The binder covered a patch of the DUF371 domain-containing protein from Salarchaeum made up of short stretches of strand and the loops around them. The strands presented threonine, valine, glutamate and arginine side chains, and the loops added tyrosines, aspartates, further arginines and exposed backbone. All structures and binding effects described here were computed, and none was measured.

Target sequence: MEEVVHARGHENVSAEHASTFEVTTDDYLTPAGDCILAIDADRAPSDFSREFVDACQDTDSTITVVLETPDERVTITGSGHPDLAFENQRGHVGRTSTYVDDRTIMVDADAAAADLPRDFVTSLADGAPLTMALRVE

Starting binder sequence: QKERRKESQEKLRFLFENFDKFDPDTQEELLRALELSKKANSVEEQEELEDVVDELYSTYVNRLLAQ

Structure prediction before any mutation:
Amino acid sequence: MEEVVHARGHENVSAEHASTFEVTTDDYLTPAGDCILAIDADRAPSDFSREFVDACQDTDSTITVVLETPDERVTITGSGHPDLAFENQRGHVGRTSTYVDDRTIMVDADAAAADLPRDFVTSLADGAPLTMALRVE
Amino acid sequence: QKERRKESQEKLRFLFENFDKFDPDTQEELLRALELSKKANSVEEQEELEDVVDELYSTYVNRLLAQ
Repeated sequence: MEEVVHARGHENVSAEHASTFEVTTDDYLTPAGDCILAIDADRAPSDFSREFVDACQDTDSTITVVLETPDERVTITGSGHPDLAFENQRGHVGRTSTYVDDRTIMVDADAAAADLPRDFVTSLADGAPLTMALRVE
Repeated sequence: QKERRKESQEKLRFLFENFDKFDPDTQEELLRALELSKKANSVEEQEELEDVVDELYSTYVNRLLAQ
């Protein structure tokens, strides 16, 4: 099962946050937002189908996030959690921890913003379009 | 650990000093982080709280500066 989000990078993307990554529907980014990889997302967690959300709420589920720019593709793997509500209307947050709020799209992620290849981050800082595909198994 | 906890408390205080400037959803998330701060008992719970506060600071200071 898959949900797809289209967004774009921004000149202030640094991807230096050590425990999370974020894709937001907001249309701005300042240097303070060091977890944010992309802005102008066309969908929020609240836009995902019930079937997808139900699948993510299984403790044994695996959530895979595929981040893709025109030239590069990065895959982040983590887990579902029964408290993943997908109710936030603004931002998607992947977490290396097990903390869940309504922005959280995966827990136990194997990478955060700071772990992404620096050439991938540079493409985002040049304003590259970003596709985020969330897959649950 | 004491220095990281002190930094997290200072970040959380800053966020609450600016509480009225945030939308209701952000205000609710900040209140939830305060509840976690009061309940953290173990090293593991404290480290998760510090990660949460660090991310909230990043995201919400970003929003504040964009105003």

The starting binder engaged the target mainly through its third helix, with help from its second. Each round made substitutions in the baseline, the best design up to that point, and was compared with it.

Round 1 combined Asp23Glu, Glu55Leu and Arg63Ile, and predicted binding was greatly reduced. Binder Glu55, on the third helix, had formed salt bridges with target Arg95 and Arg103, which leucine cannot do. Binder Asp23, in a loop, had paired with target Arg90, and binder Arg63 had rested against that same arginine. The variant could not be placed reliably on the target. Loss of the charge at position 55 was a plausible cause, although it was not tested alone.

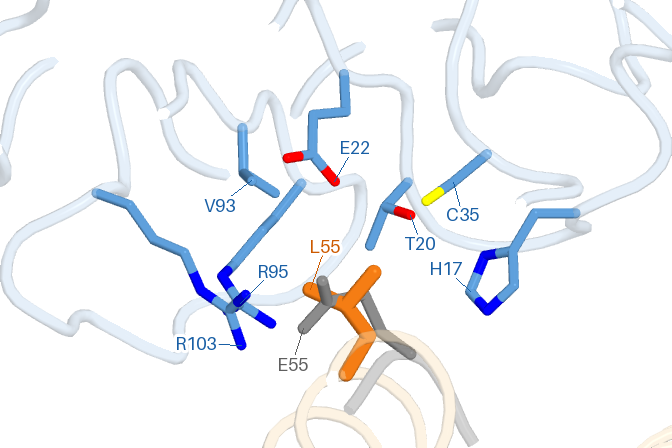
Binder substitution Glu55Leu near target Thr20, Glu22, Arg95 and Arg103, with the old side chain in gray, the new one in orange and target residues in blue. The close-ups each come from a single predicted structure, whose polar contacts are dashed; the discussion ignores those that don't recur across predictions.

Round 2 introduced Glu29Arg and Leu36Val into the second helix, leaving predicted binding essentially unchanged. Binder Glu29 had paired with target Arg103 while lying close to the like charges of Asp101 and Asp102. Arginine reversed this arrangement, pairing with Asp102 but resting against the positive Arg103, so one conflict appeared to replace another. The shorter Val36 lost the hold that leucine had on target Tyr99. The baseline was retained.

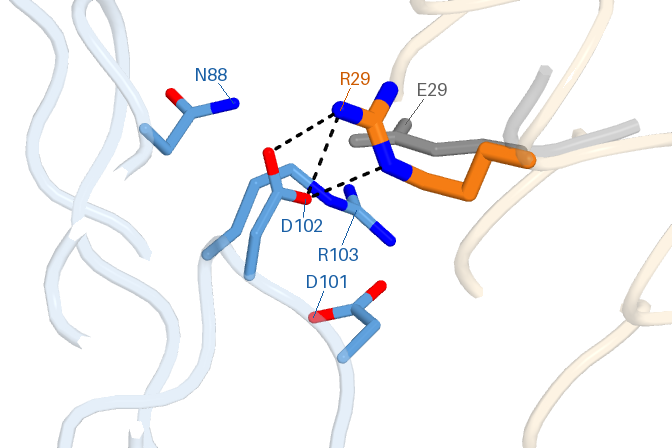
Binder substitution Glu29Arg beside target Asp101, Asp102 and Arg103.

In round 3, Asp54Glu, Glu55Met and Leu65Phe together were predicted to diminish binding sharply. All lay on the third helix, where binder Asp54 had only grazed target His17, and Leu65 had only grazed target Thr30 and Ala32. No dependable bound structure emerged. As in round 1, a nonpolar side chain had replaced the acid facing target Arg95 and Arg103, strengthening the suspicion that this charge mattered.

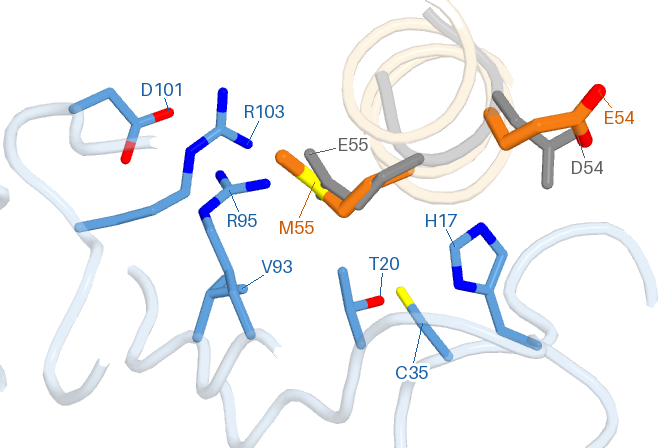
Binder substitutions Glu55Met and Asp54Glu with target His17, Thr20, Arg95 and Arg103.

With Glu29Gln, Val52Glu and Asn62Arg in round 4, the modelled interaction became much weaker. Binder Asn62 had hydrogen-bonded to the side chain and backbone of target Thr30 while fitting against Ala32 and Gly33, a close setting that may not accommodate arginine. The other substitutions put a charge where binder Val52 had met target Tyr99 and removed the charge that paired with target Arg103. The binding geometry was uncertain, and any of these could have been responsible.

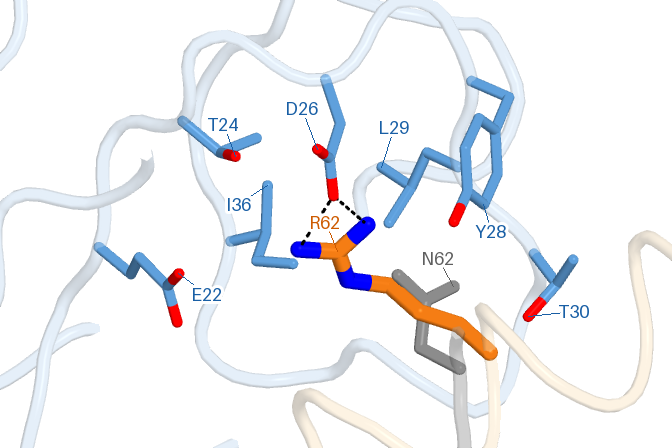
Binder substitution Asn62Arg near target Tyr28, Leu29, Thr30 and Ile36.

The round 5 variant, carrying Glu29Asp and Ser58Glu, was predicted to bind more weakly. Binder Ser58, on the third helix, had hydrogen-bonded to the backbone of target Ala32 and Asp34 and to the Asp34 side chain. Glutamate would bring extra bulk and a repelling charge to that loop, while aspartate at position 29 would keep an acid near target Asp101 and Asp102. These remained inferences, as the complex could not be modelled with confidence.

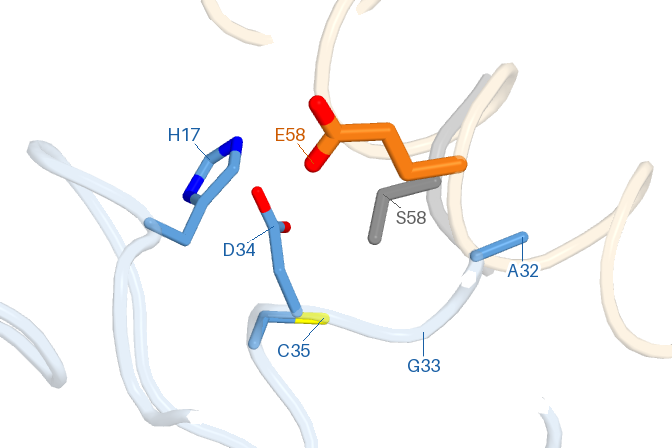
Binder substitution Ser58Glu beside target Ala32, Gly33, Asp34 and Cys35.

Round 6 paired Ser8Ala with Glu48Leu and was predicted to boost binding substantially. Binder Glu48, on the third helix, had hydrogen-bonded to target Thr98, whereas leucine lay against Tyr99. Covering an aromatic ring with a nonpolar side chain may have been worth more than an exposed hydrogen bond. Position 8 made no lasting target contact in either form, although alanine could have steadied the first helix. Elsewhere, binder Leu65 settled onto target Thr30, Leu36 slipped away from Tyr99, and Asp23 lost its salt bridge to target Arg90. Both substitutions entered the baseline.

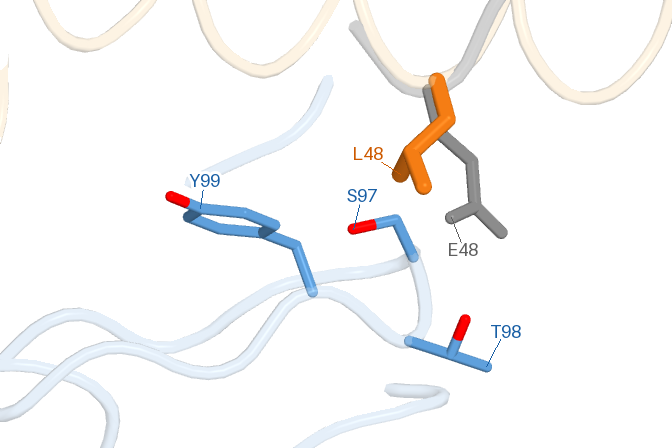
Binder substitution Glu48Leu with target Ser97, Thr98 and Tyr99.

In round 7, Leu36Met and Glu55Asp improved predicted binding. The longer, flexible Met36 regained the contact with target Tyr99 that leucine had largely lost. Binder Asp55 kept the salt bridges to target Arg95 and Arg103 and added a hydrogen bond to Thr20, while giving up the contacts that glutamate had made with His17 in the baseline. The shorter acid thus appeared to fit well, despite remaining near target Glu22. Binder Thr59 also gained a hydrogen bond to target Arg103. The effects could not be separated, and both substitutions were carried forward.

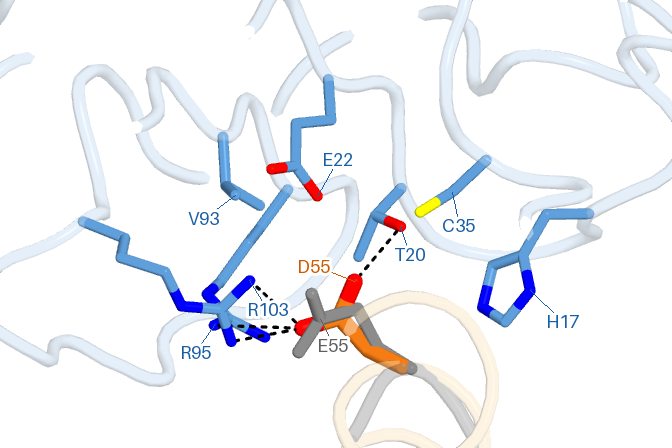
Binder substitution Glu55Asp among target His17, Thr20, Glu22, Arg95 and Arg103.

Round 8 applied Val61Ala, Asn62Ser and Leu65Tyr, a combination predicted to be very harmful. Toward the end of the third helix, Ala61 scarcely reached target Ala32, against which valine had rested. Ser62 still hydrogen-bonded to target Thr30 and now touched Tyr28, but it lacked asparagine's bond to the Thr30 backbone and its fit against Ala32 and Gly33. Tyr65 met Thr30 as leucine had, and binder Ser58 lost its bond to the Ala32 backbone. A looser grip on this target loop probably outweighed the contacts gained with target His17 and Cys35.

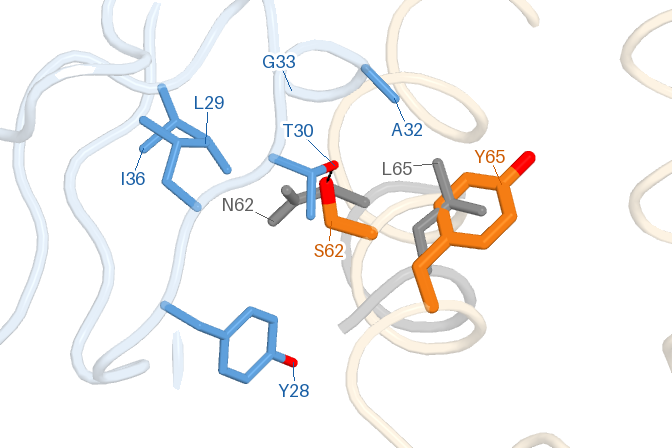
Binder substitutions Asn62Ser and Leu65Tyr along target Tyr28, Thr30, Ala32 and Gly33.

Round 9 tested Gln1Ser and Val53Ala, and the modelled interaction became weaker. Neither the binder's first residue nor position 53, on the third helix, held a persistent target contact before or after. Binder Asp54 and Asp55 gained backbone hydrogen bonds with target His17, while Asp55 came near the like charge of target Asp101. These shifts did not clearly explain the result.

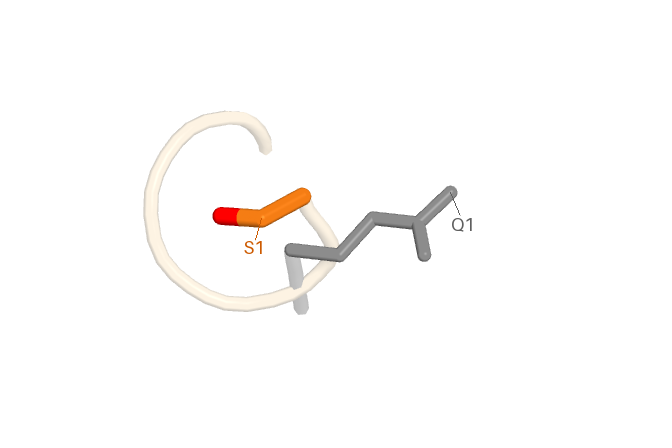
Binder substitution Gln1Ser, with no target residue near enough to be drawn.

For Asp55Glu and Val61Asp in round 10, predicted binding was severely reduced. The variant had no well-defined position on the target. Glutamate at position 55 had paired with target Arg95 and Arg103 in earlier baselines, so its return seemed unlikely to explain the whole loss. Suspicion fell more on Asp61, which put a charge where valine had made nonpolar contact with target Ala32.

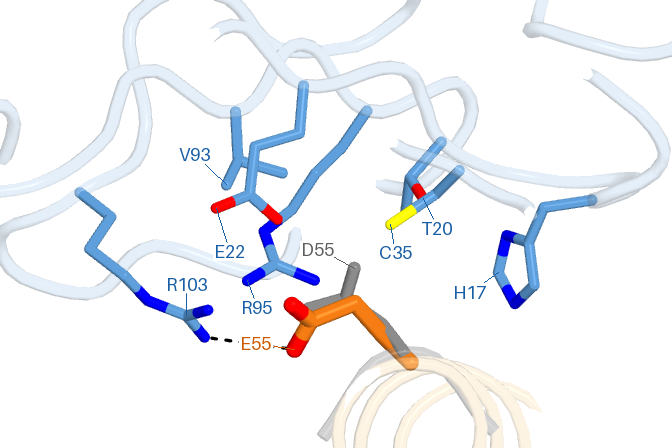
Binder substitution Asp55Glu near target Thr20, Glu22, Arg95 and Arg103.

Round 11 brought together Asp23Gly, Asp55Thr and Ala66Leu, giving a design predicted to bind far more weakly. Threonine can form hydrogen bonds but could not replace the salt bridges from binder Asp55 to target Arg95 and Arg103. Glycine may also have loosened the binder loop, where Asp23 had only brushed target Arg90, and leucine added bulk where Ala66 had met target Tyr28. No reliable complex was obtained to distinguish these possibilities.

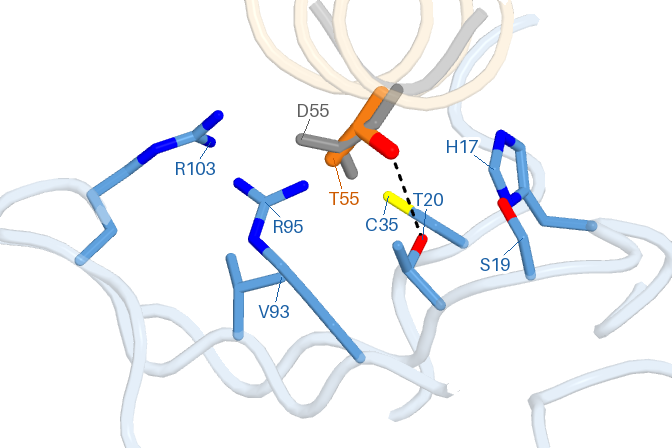
Binder substitution Asp55Thr with target Ser19, Thr20, Arg95 and Arg103.

In round 12, Leu56Phe, Tyr60Asp and Asn62Tyr were predicted to diminish binding greatly. Binder Leu56 and Tyr60, both on the third helix, had made only marginal contact with target Arg103. The most evident risk was therefore at position 62, where a large ring replaced the compact amide bonded to target Thr30. The variant's placement was too uncertain to confirm this, and the other substitutions could have disturbed the binder's own packing.

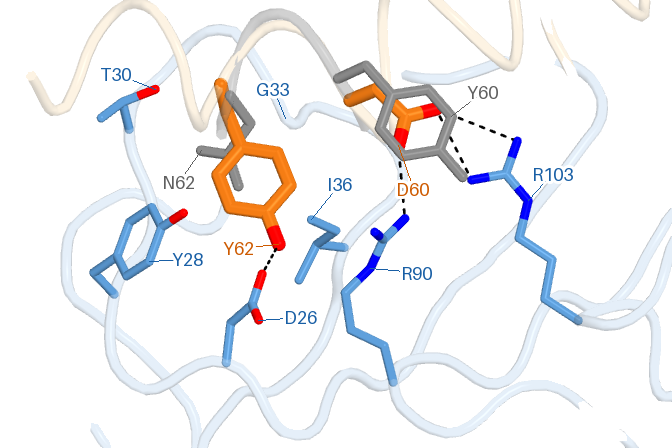
Binder substitutions Asn62Tyr and Tyr60Asp near target Tyr28, Thr30, Gly33, Arg90 and Arg103.

Round 13 combined Glu29His, Asn41Thr and Leu56Glu, and the design was predicted to bind much more tightly. Binder His29 hydrogen-bonded to target Asp102 and lay against Arg103. A largely neutral histidine plausibly suited this mixed patch by avoiding the repulsion met by either glutamate or arginine. Thr41, in a binder loop, had no lasting target contact, like the asparagine before it. Glu56 sat near the like charge of target Asp101, offering no obvious benefit, and binder Ser58 and Thr59 lost hydrogen bonds to the target's Cys35 backbone and Arg103, respectively. Although His29 offered the clearest explanation, it was not isolated, and all three substitutions joined the baseline.

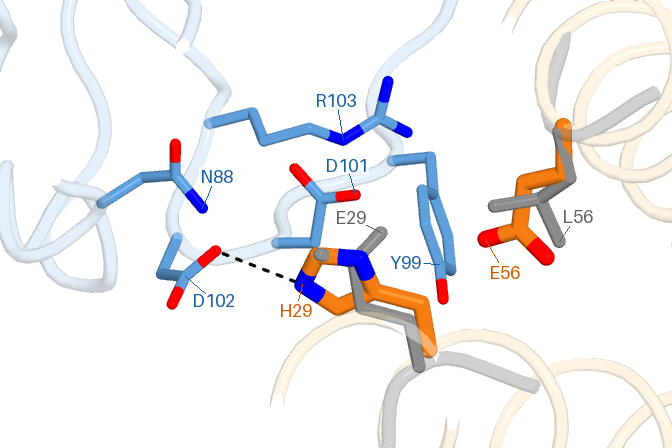
Binder substitutions Glu29His and Leu56Glu beside target Tyr99, Asp101, Asp102 and Arg103.

Round 14, with Lys2Glu and Asp54Leu, was predicted to be harmful. Binder position 2, on the first helix, stayed clear of the target, and Leu54 only skimmed target His17, as aspartate had. Binder His29 shifted from target Arg103 toward Asp101 and Leu65 left target Thr30, while Ser58 and Thr59 regained the bonds lost in round 13. These mixed changes gave no clear cause.

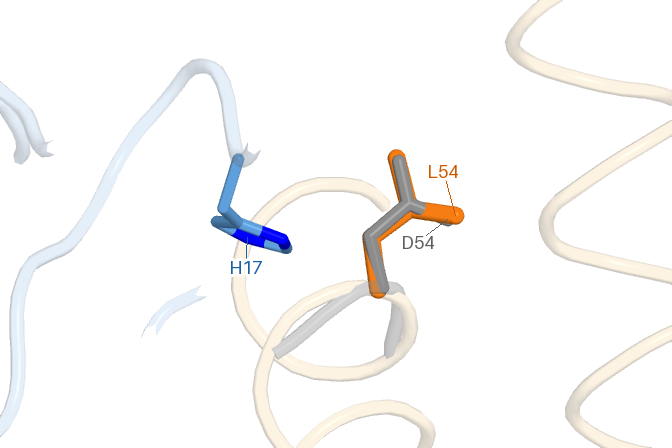
Binder substitution Asp54Leu next to target His17.

In round 15, Asp54Leu and Tyr60Phe were predicted to be harmless, with no appreciable gain. Leu54 again made little contact with target His17. Binder Tyr60 had hydrogen-bonded to target Arg103 in this baseline, a bond lost with the hydroxyl group. New bonds from binder His29 to target Asp101 and from Ser58 to the target's Cys35 backbone may have compensated for this and for lost packing at binder Asn62 and Leu65. The result suggested that Asp54Leu alone did not account for round 14. The baseline was kept.

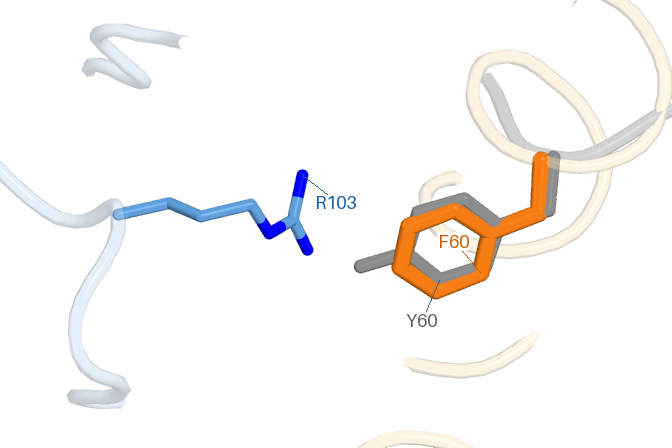
Binder substitution Tyr60Phe next to target Arg103.

With Asp25Ser, Asp54Leu and Arg63Glu in round 16, the modelled interaction became much weaker. The charges had looked favorable: Ser25, on the second helix, removed an acid near target Asp102, and Glu63 formed a salt bridge with target Arg90. However, the packing of binder Arg63 against target Tyr28 and Arg90 disappeared, and Leu54 made no steady contact. Binder Asp51 also left target Ser19, and Asp55 left Thr20 for bonds with His17 and Ser19. The new charge pair may have come at the cost of the third helix's overall fit.

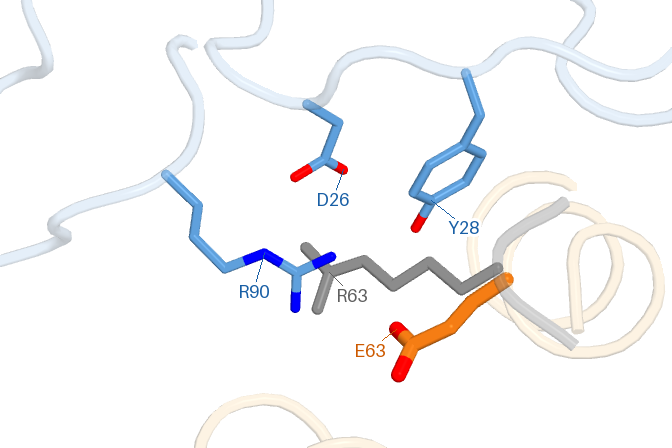
Binder substitution Arg63Glu with target Asp26, Tyr28 and Arg90.

The best design was that of round 13, carrying Ser8Ala, Glu29His, Leu36Met, Asn41Thr, Glu48Leu, Glu55Asp and Leu56Glu. It was predicted to bind far more tightly than the starting binder, and its interface was modelled with confidence.

Final binder sequence: QKERRKEAQEKLRFLFENFDKFDPDTQEHLLRALEMSKKATSVEEQELLEDVVDDEYSTYVNRLLAQ

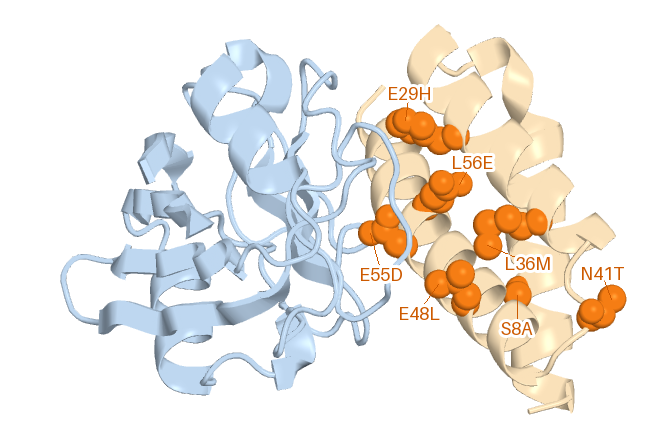
The final complex, with the target in pale blue, the binder in pale orange and side chains that differ from the start as orange spheres.

Overall, the predictions favored an acid at binder position 55, facing target Arg95 and Arg103, with aspartate also bonding to Thr20. Along the target loop from Tyr28 to Asp34, they favored compact hydrogen-bonding residues at binder positions 58 and 62 (serine and asparagine), valine at 61, and the packing supplied by Arg63, Leu65 and Ala66. Target Tyr99 appeared to suit nonpolar partners, namely binder Met36 and Val52. Leu48 also met that ring when introduced, although it was not among the steady contacts of the final model. Histidine at binder position 29 suited the mixed charges of target Asp102 and Arg103.

Because substitutions were always made in groups, the cautions were provisional. The predictions disfavored designs that removed the charge at binder position 55, placed acids at 52, 58 or 61, replaced Asn62 with a larger or smaller residue, or gave up packing at 63 for a salt bridge.